# Minibinder variants against the abasic site processing protein

The target, abasic site processing protein: MMCARYGSADEFNLLIRTYHLKLPEVMVLPQEIIYPHTPAPVIVKGREGMGVRMMNYSLIPSWSDVRKPKFATYNARIEEVLNKPSWREPFKSRHCLVPVKFFIESVYEGPYAGHNIAIAAKDQHLLSAAGIWDSWTDRRTGEVVESVAILTGPPPEDVLAAGHDRCPIFLADAHWEEWLSAHKTAQQSVDFLKNTREVIEFSFTEREVLKNHSRQMSLFEDGE

The starting binder, 84 residues long: GPFTDRSLTEDELWARYRREYTALFDEGGAELEALLEAAEAAGTYEAIAEFWRQEHELHERVNEIEQRLAAQWFAAHRERFGER

The site on the target consists mostly of loops. It includes aromatic residues such as W63, F71 and Y108, the N-terminal M1 and M2, and a largely polar stretch from E80 to R88. All structures and binding outcomes described here come from computation, not measurement.

## Round 1: L to K at position 58

If L to K at position 58 is introduced, predicted binding stays about the same. The starting binder has no reliable placement on the target, and the new lysine, in helix 2, finds no lasting partner. L58 stays.

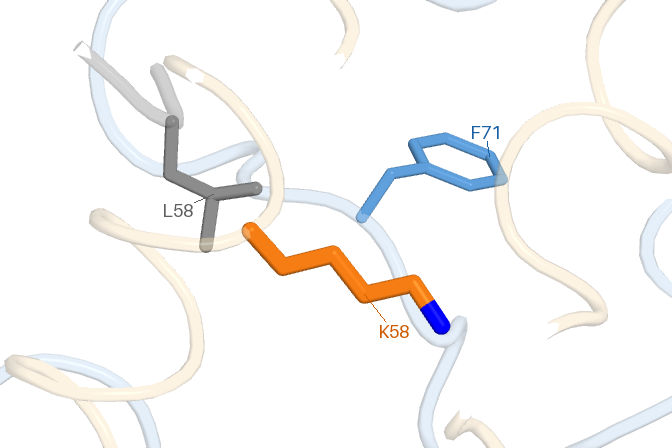
L to K at position 58 with target F71, showing the old side chain in gray, the new in orange and the target in blue. Throughout, dashed lines are the polar contacts of just the one model drawn; the description keeps to bonds found in a majority of the models.

## Round 2: E to I at position 66

The variant with E to I at position 66 is predicted to engage the target less strongly than the starting binder. Helix 2 trades a carboxylate for a branched hydrocarbon, but neither design settles clearly on the target, so contacts cannot explain the loss. E66 stays.

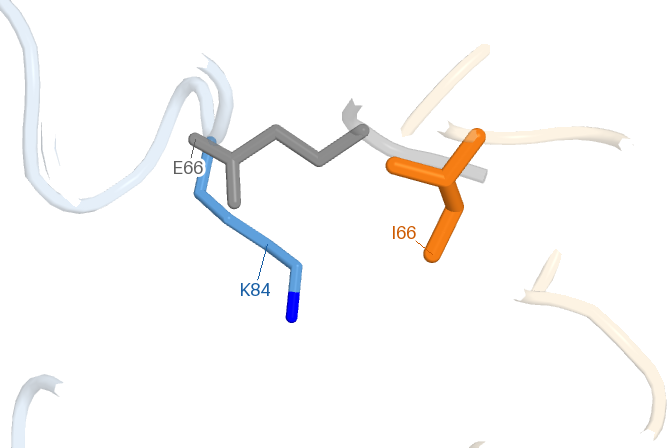
E to I at position 66 with target K84, the old binder superimposed on the new pose.

## Round 3: G to Y at position 29

As far as predicted binding goes, G to Y at position 29 is detrimental. Helix 1 gains a bulky ring where it had no side chain. The binder's placement remains uncertain, leaving the cause open, and G29 is kept.

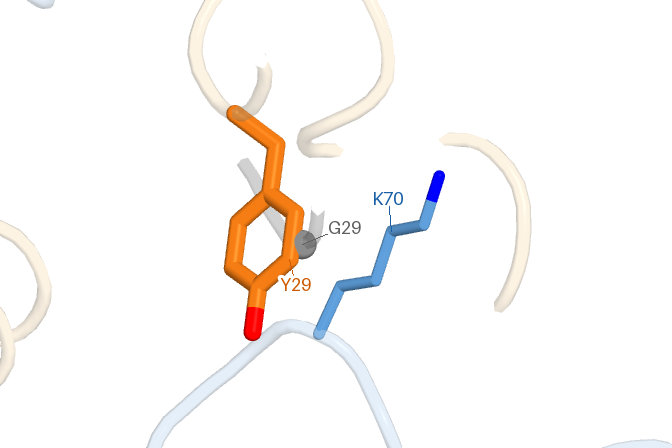
G to Y at position 29 with target K70, the old binder superimposed on the new pose.

## Round 4: Q to N at position 67

If Q to N at position 67 is introduced, predicted binding improves greatly. The binder now takes a defined position, with N67 in helix 2 hydrogen bonding to target E80 and K84. Asparagine is one methylene shorter than glutamine, which probably sets its amide at a suitable distance to donate to the acid and accept from the lysine. This variant becomes the best design so far.

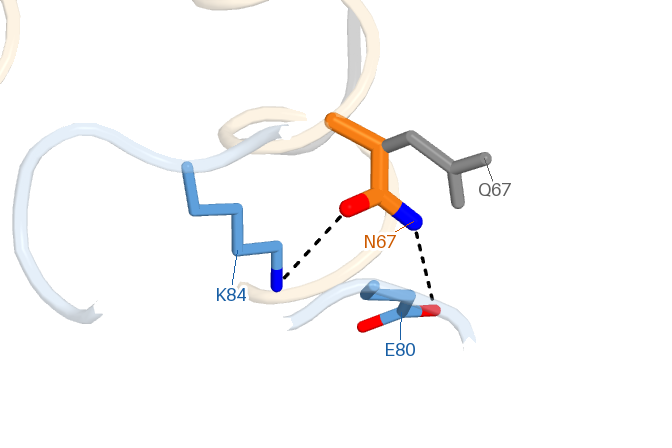
Q to N at position 67 with target E80 and K84.

## Round 5: L to V at position 32

The variant with L to V at position 32 is expected to bind far less strongly than the best design so far. L32, in helix 1, rests against target F220, whereas the valine variant has no dependable placement. The shorter, β-branched side chain may lack the reach, and it suits a helix less well. L32 stays.

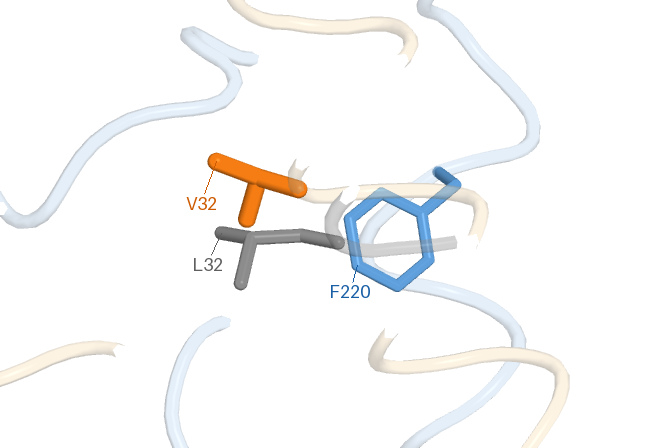
L to V at position 32 with target F220, the variant overlaid on the earlier pose.

## Round 6: E to Y at position 40 and A to L at position 70

For predicted binding, E to Y at position 40 with A to L at position 70 is highly detrimental. Beforehand, E40 in helix 1 grazes target N212, and A70 in helix 2 brushes target N83, K84 and P85. Afterwards, the complex is poorly defined. Either larger side chain might crowd the interface, but their effects cannot be separated. Neither is kept.

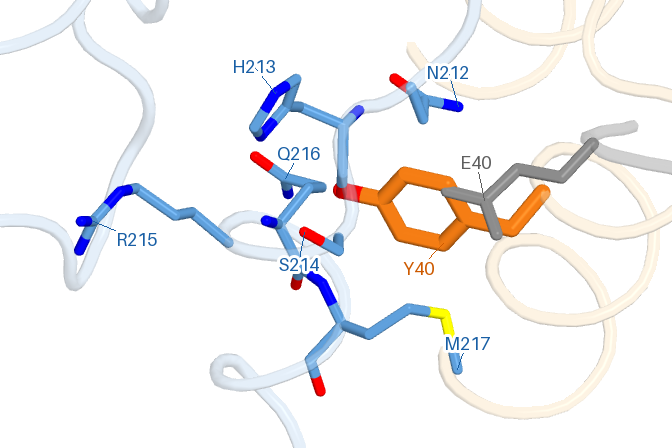
E to Y at position 40 with target N212 through M217, the variant overlaid on the earlier pose.

## Round 7: F to T at position 74

If F to T at position 74 is introduced, modelled binding weakens sharply. F74, in helix 2, lies against target N83, P85 and R88. Threonine only skims N83, and the binder sits differently. A small polar group apparently cannot replace a flat ring against the proline and arginine. F74 stays.

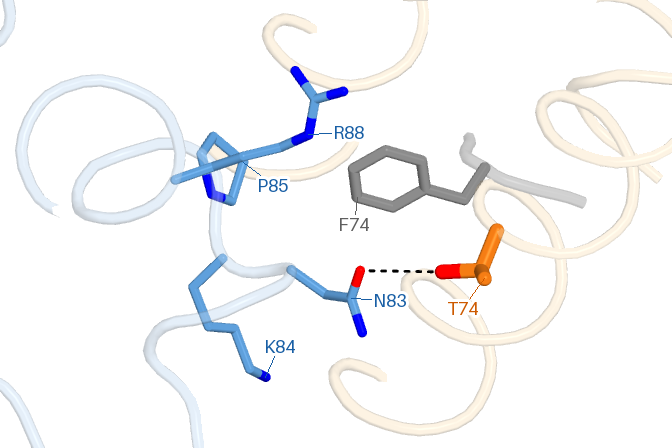
F to T at position 74 with target N83, K84, P85 and R88.

## Round 8: V to W at position 62

The variant with V to W at position 62 is predicted to engage the target far less strongly than the best design so far. V62, in helix 2, meets target F71, and with tryptophan no clear binding arrangement emerges. The indole is probably too large for the space, and V62 is retained.

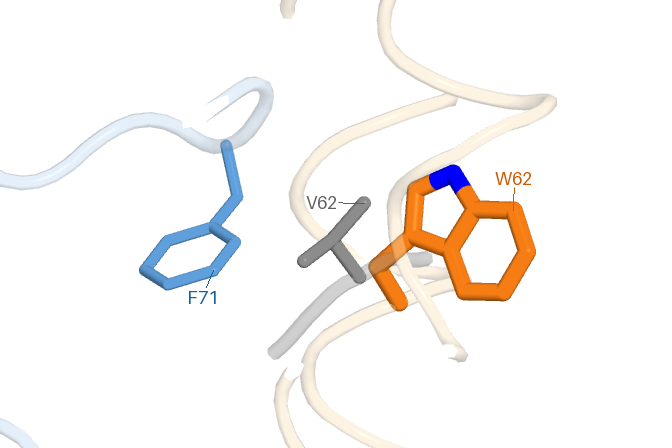
V to W at position 62 with target F71.

## Round 9: E to W at position 33

As far as computed binding goes, E to W at position 33 is strongly detrimental. E33, in helix 1, leans on target F220. Tryptophan could in principle pair with that ring, yet the binder loses its defined placement, perhaps because of the added bulk. E33 stays.

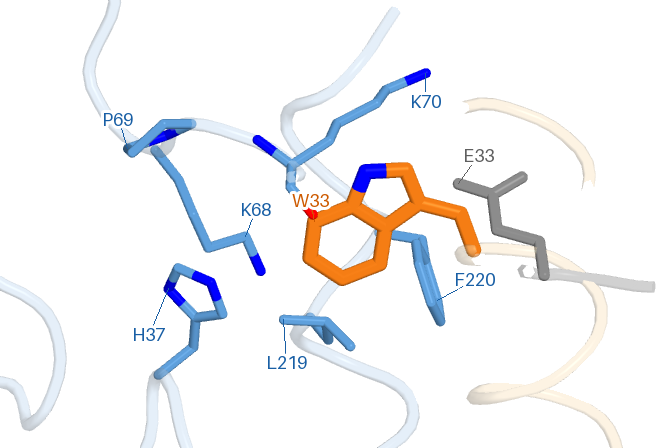
E to W at position 33 with target residues including K70, L219 and F220, the variant overlaid on the earlier pose.

## Round 10: Y to N at position 21

If Y to N at position 21 is introduced, predicted binding is about unchanged. Y21, in helix 1, contacts target P61, W63, F71 and S86, while asparagine just reaches W63. Some contacts elsewhere disappear too, including the hydrogen bond from binder E66 to target S86. New packing of binder I48 on target H213 and binder H59 on target F71 may compensate. Y21 is kept.

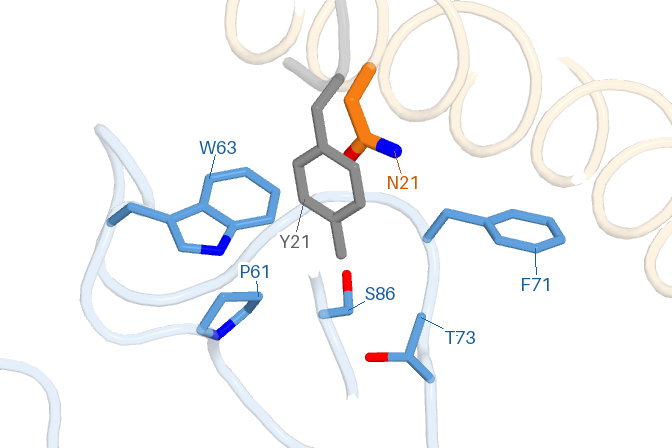
Y to N at position 21 with target P61, W63, F71, T73 and S86.

## Round 11: A to V at position 49

The variant with A to V at position 49 is predicted to engage the target far more strongly than the best design so far. Alanine, in helix 2, hardly reaches target Y108 and G114, whereas valine packs against both. Its two extra methyl groups plausibly fill a gap beside the ring and the glycine backbone.

The binder also shifts. Its L32, F51 and W52 gain contact with target F71, Q216 and S106, respectively, while its Y21, F25 and Y45 leave target P61, P69 and H115. V49 is carried forward alongside N67.

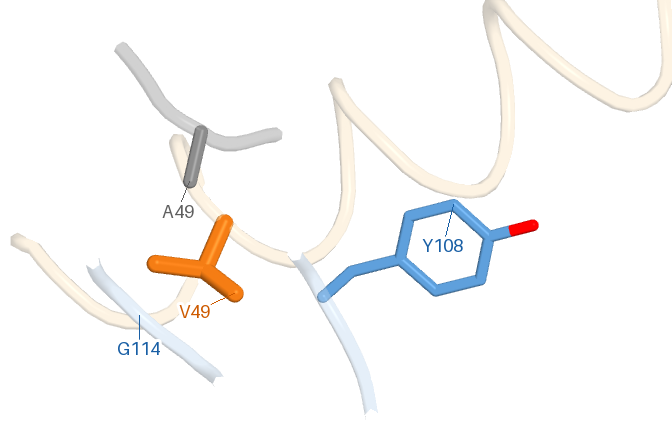
A to V at position 49 with target Y108 and G114.

## Round 12: F to Y at position 74

For predicted binding, F to Y at position 74 is severely detrimental. One added hydroxyl turns a defined fit against target N83, P85 and R88 into an uncertain complex. The ring's tip may have neither room nor a partner for a polar group. F74 remains.

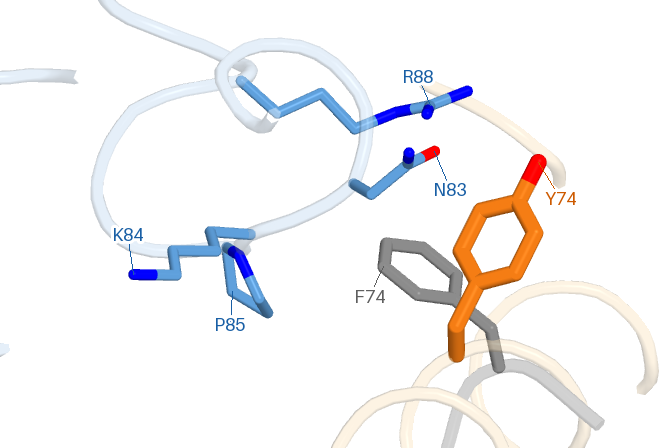
F to Y at position 74 with target N83, K84, P85 and R88, the variant overlaid on the earlier pose.

## Round 13: L to F at position 36 and F to W at position 74

If L to F at position 36 and F to W at position 74 are introduced together, predicted binding weakens greatly. L36, in helix 1, nestles against target Q216, M217 and F220, but phenylalanine holds no consistent contact. Binder W74 keeps target R88 and loses N83 and P85. The binder shifts, and its R18 loses a salt bridge to target D65. Either enlargement could be responsible, and both are dropped.

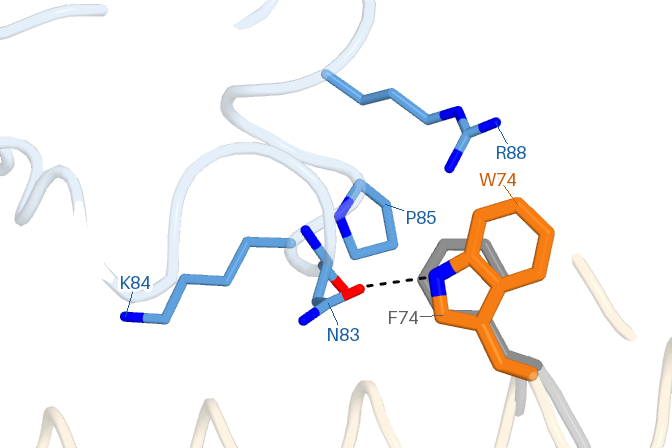
F to W at position 74 with target N83, K84, P85 and R88.

## Round 14: N to Y at position 63 and F to M at position 74

The variant with N to Y at position 63 and F to M at position 74 is expected to bind far less strongly than the best design so far. Helix 2 gives up both the N63 amide, which hydrogen bonds to target E80 and K84, and the ring that lies on target P85. No reliable placement remains, and either loss might account for it. Neither mutation is kept.

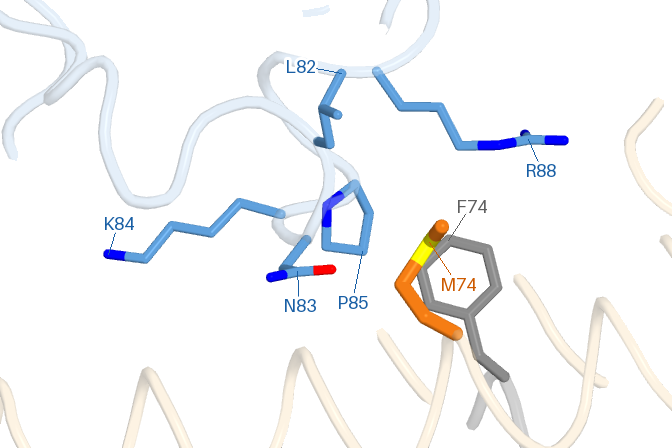
F to M at position 74 with target L82 through P85 and R88.

## Round 15: E to D at position 66

As far as predicted binding goes, E to D at position 66 is roughly neutral. The shorter acid keeps the packing and salt bridge with target K84, which may be what matters here. It loses the hydrogen bond to target S86, but binder Y21 picks one up. Binder F51 also leaves target Q216. E66 stays.

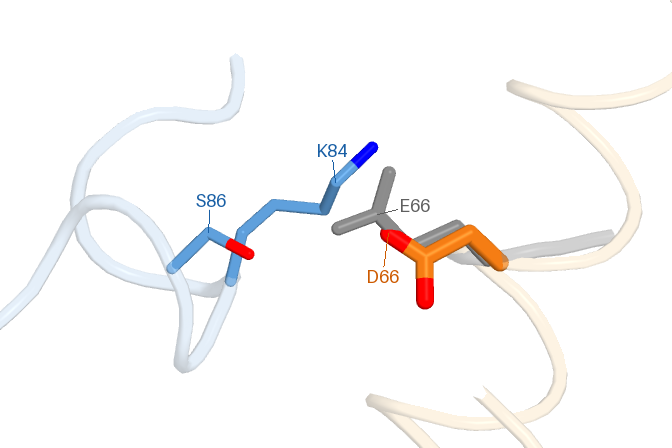
E to D at position 66 with target K84 and S86.

## Round 16: I to V at position 48 and R to P at position 84

If I to V at position 48 and R to P at position 84 are introduced, predicted binding improves. In helix 2, I48 contacts target H213, whereas V48 contacts target L219, a good hydrophobic match. At the binder's C-terminus, R84 makes a backbone hydrogen bond to target R88, which proline only brushes. Binder E40 moves from target M217 to L219, and binder Y21 gains a hydrogen bond to target S86. The repacking may help, though neither mutation can be credited alone. Both are carried forward.

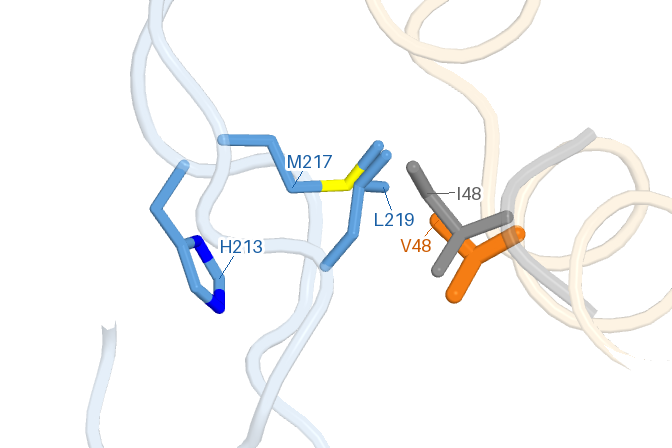
I to V at position 48 with target H213, M217 and L219.

## Round 17: F to S at position 74

The variant with F to S at position 74 is predicted to engage the target less strongly than the best design so far. Serine keeps none of the ring's contacts with target N83, P85 and R88, presumably being too small to cover them, and the binder adopts another position. F74 stays.

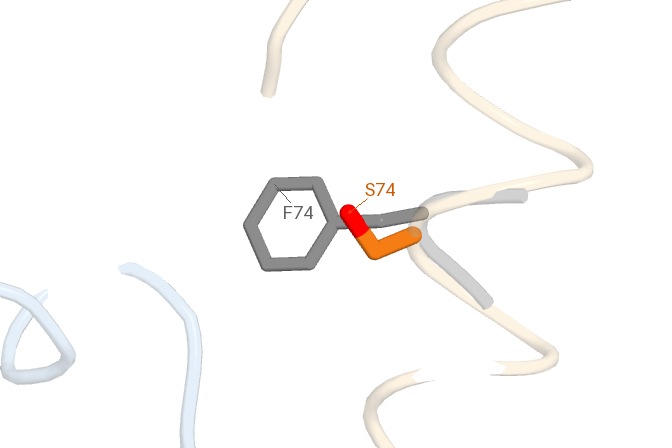
F to S at position 74, the old binder superimposed on the new pose, with no target residue near enough to draw.

## The best design overall

The round 16 design is predicted to bind far better than the start: GPFTDRSLTEDELWARYRREYTALFDEGGAELEALLEAAEAAGTYEAVVEFWRQEHELHERVNEIENRLAAQWFAAHRERFGEP

It carries I to V at position 48, A to V at position 49, Q to N at position 67 and R to P at position 84, and its modelled interface is well defined.

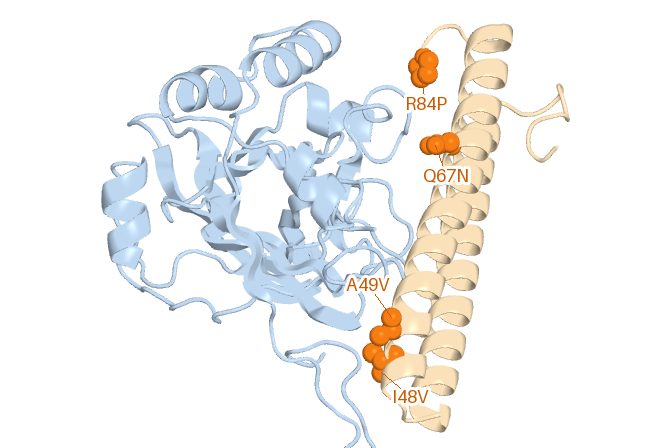
The final complex, with the target pale blue, the binder pale orange and side chains that differ from the start as orange spheres.

## What this target wants from a binder

Along binder helix 2, the predictions favor a short amide at 67 for target E80 and K84, a compact hydrophobic valine at 49 for target Y108 and G114, and phenylalanine at 74 for target N83, P85 and R88. Binder N63 shares the partners of N67, and either acid at 66 pairs with target K84. Binder V48 and P84 are favored as a pair.

Modest aliphatic side chains at binder positions 32 and 62 suit target F71. In the final model, binder W52 and H56 also meet the region around target Y108, and binder W14, Y17 and R18 lie against target W63, though none of these five is varied. Binder position 21 tolerates asparagine despite its contacts.

The predictions disfavor replacing binder F74, even with tyrosine, shortening L32 to valine, and putting isoleucine at 66 or large aromatic rings at 29, 33 or 62.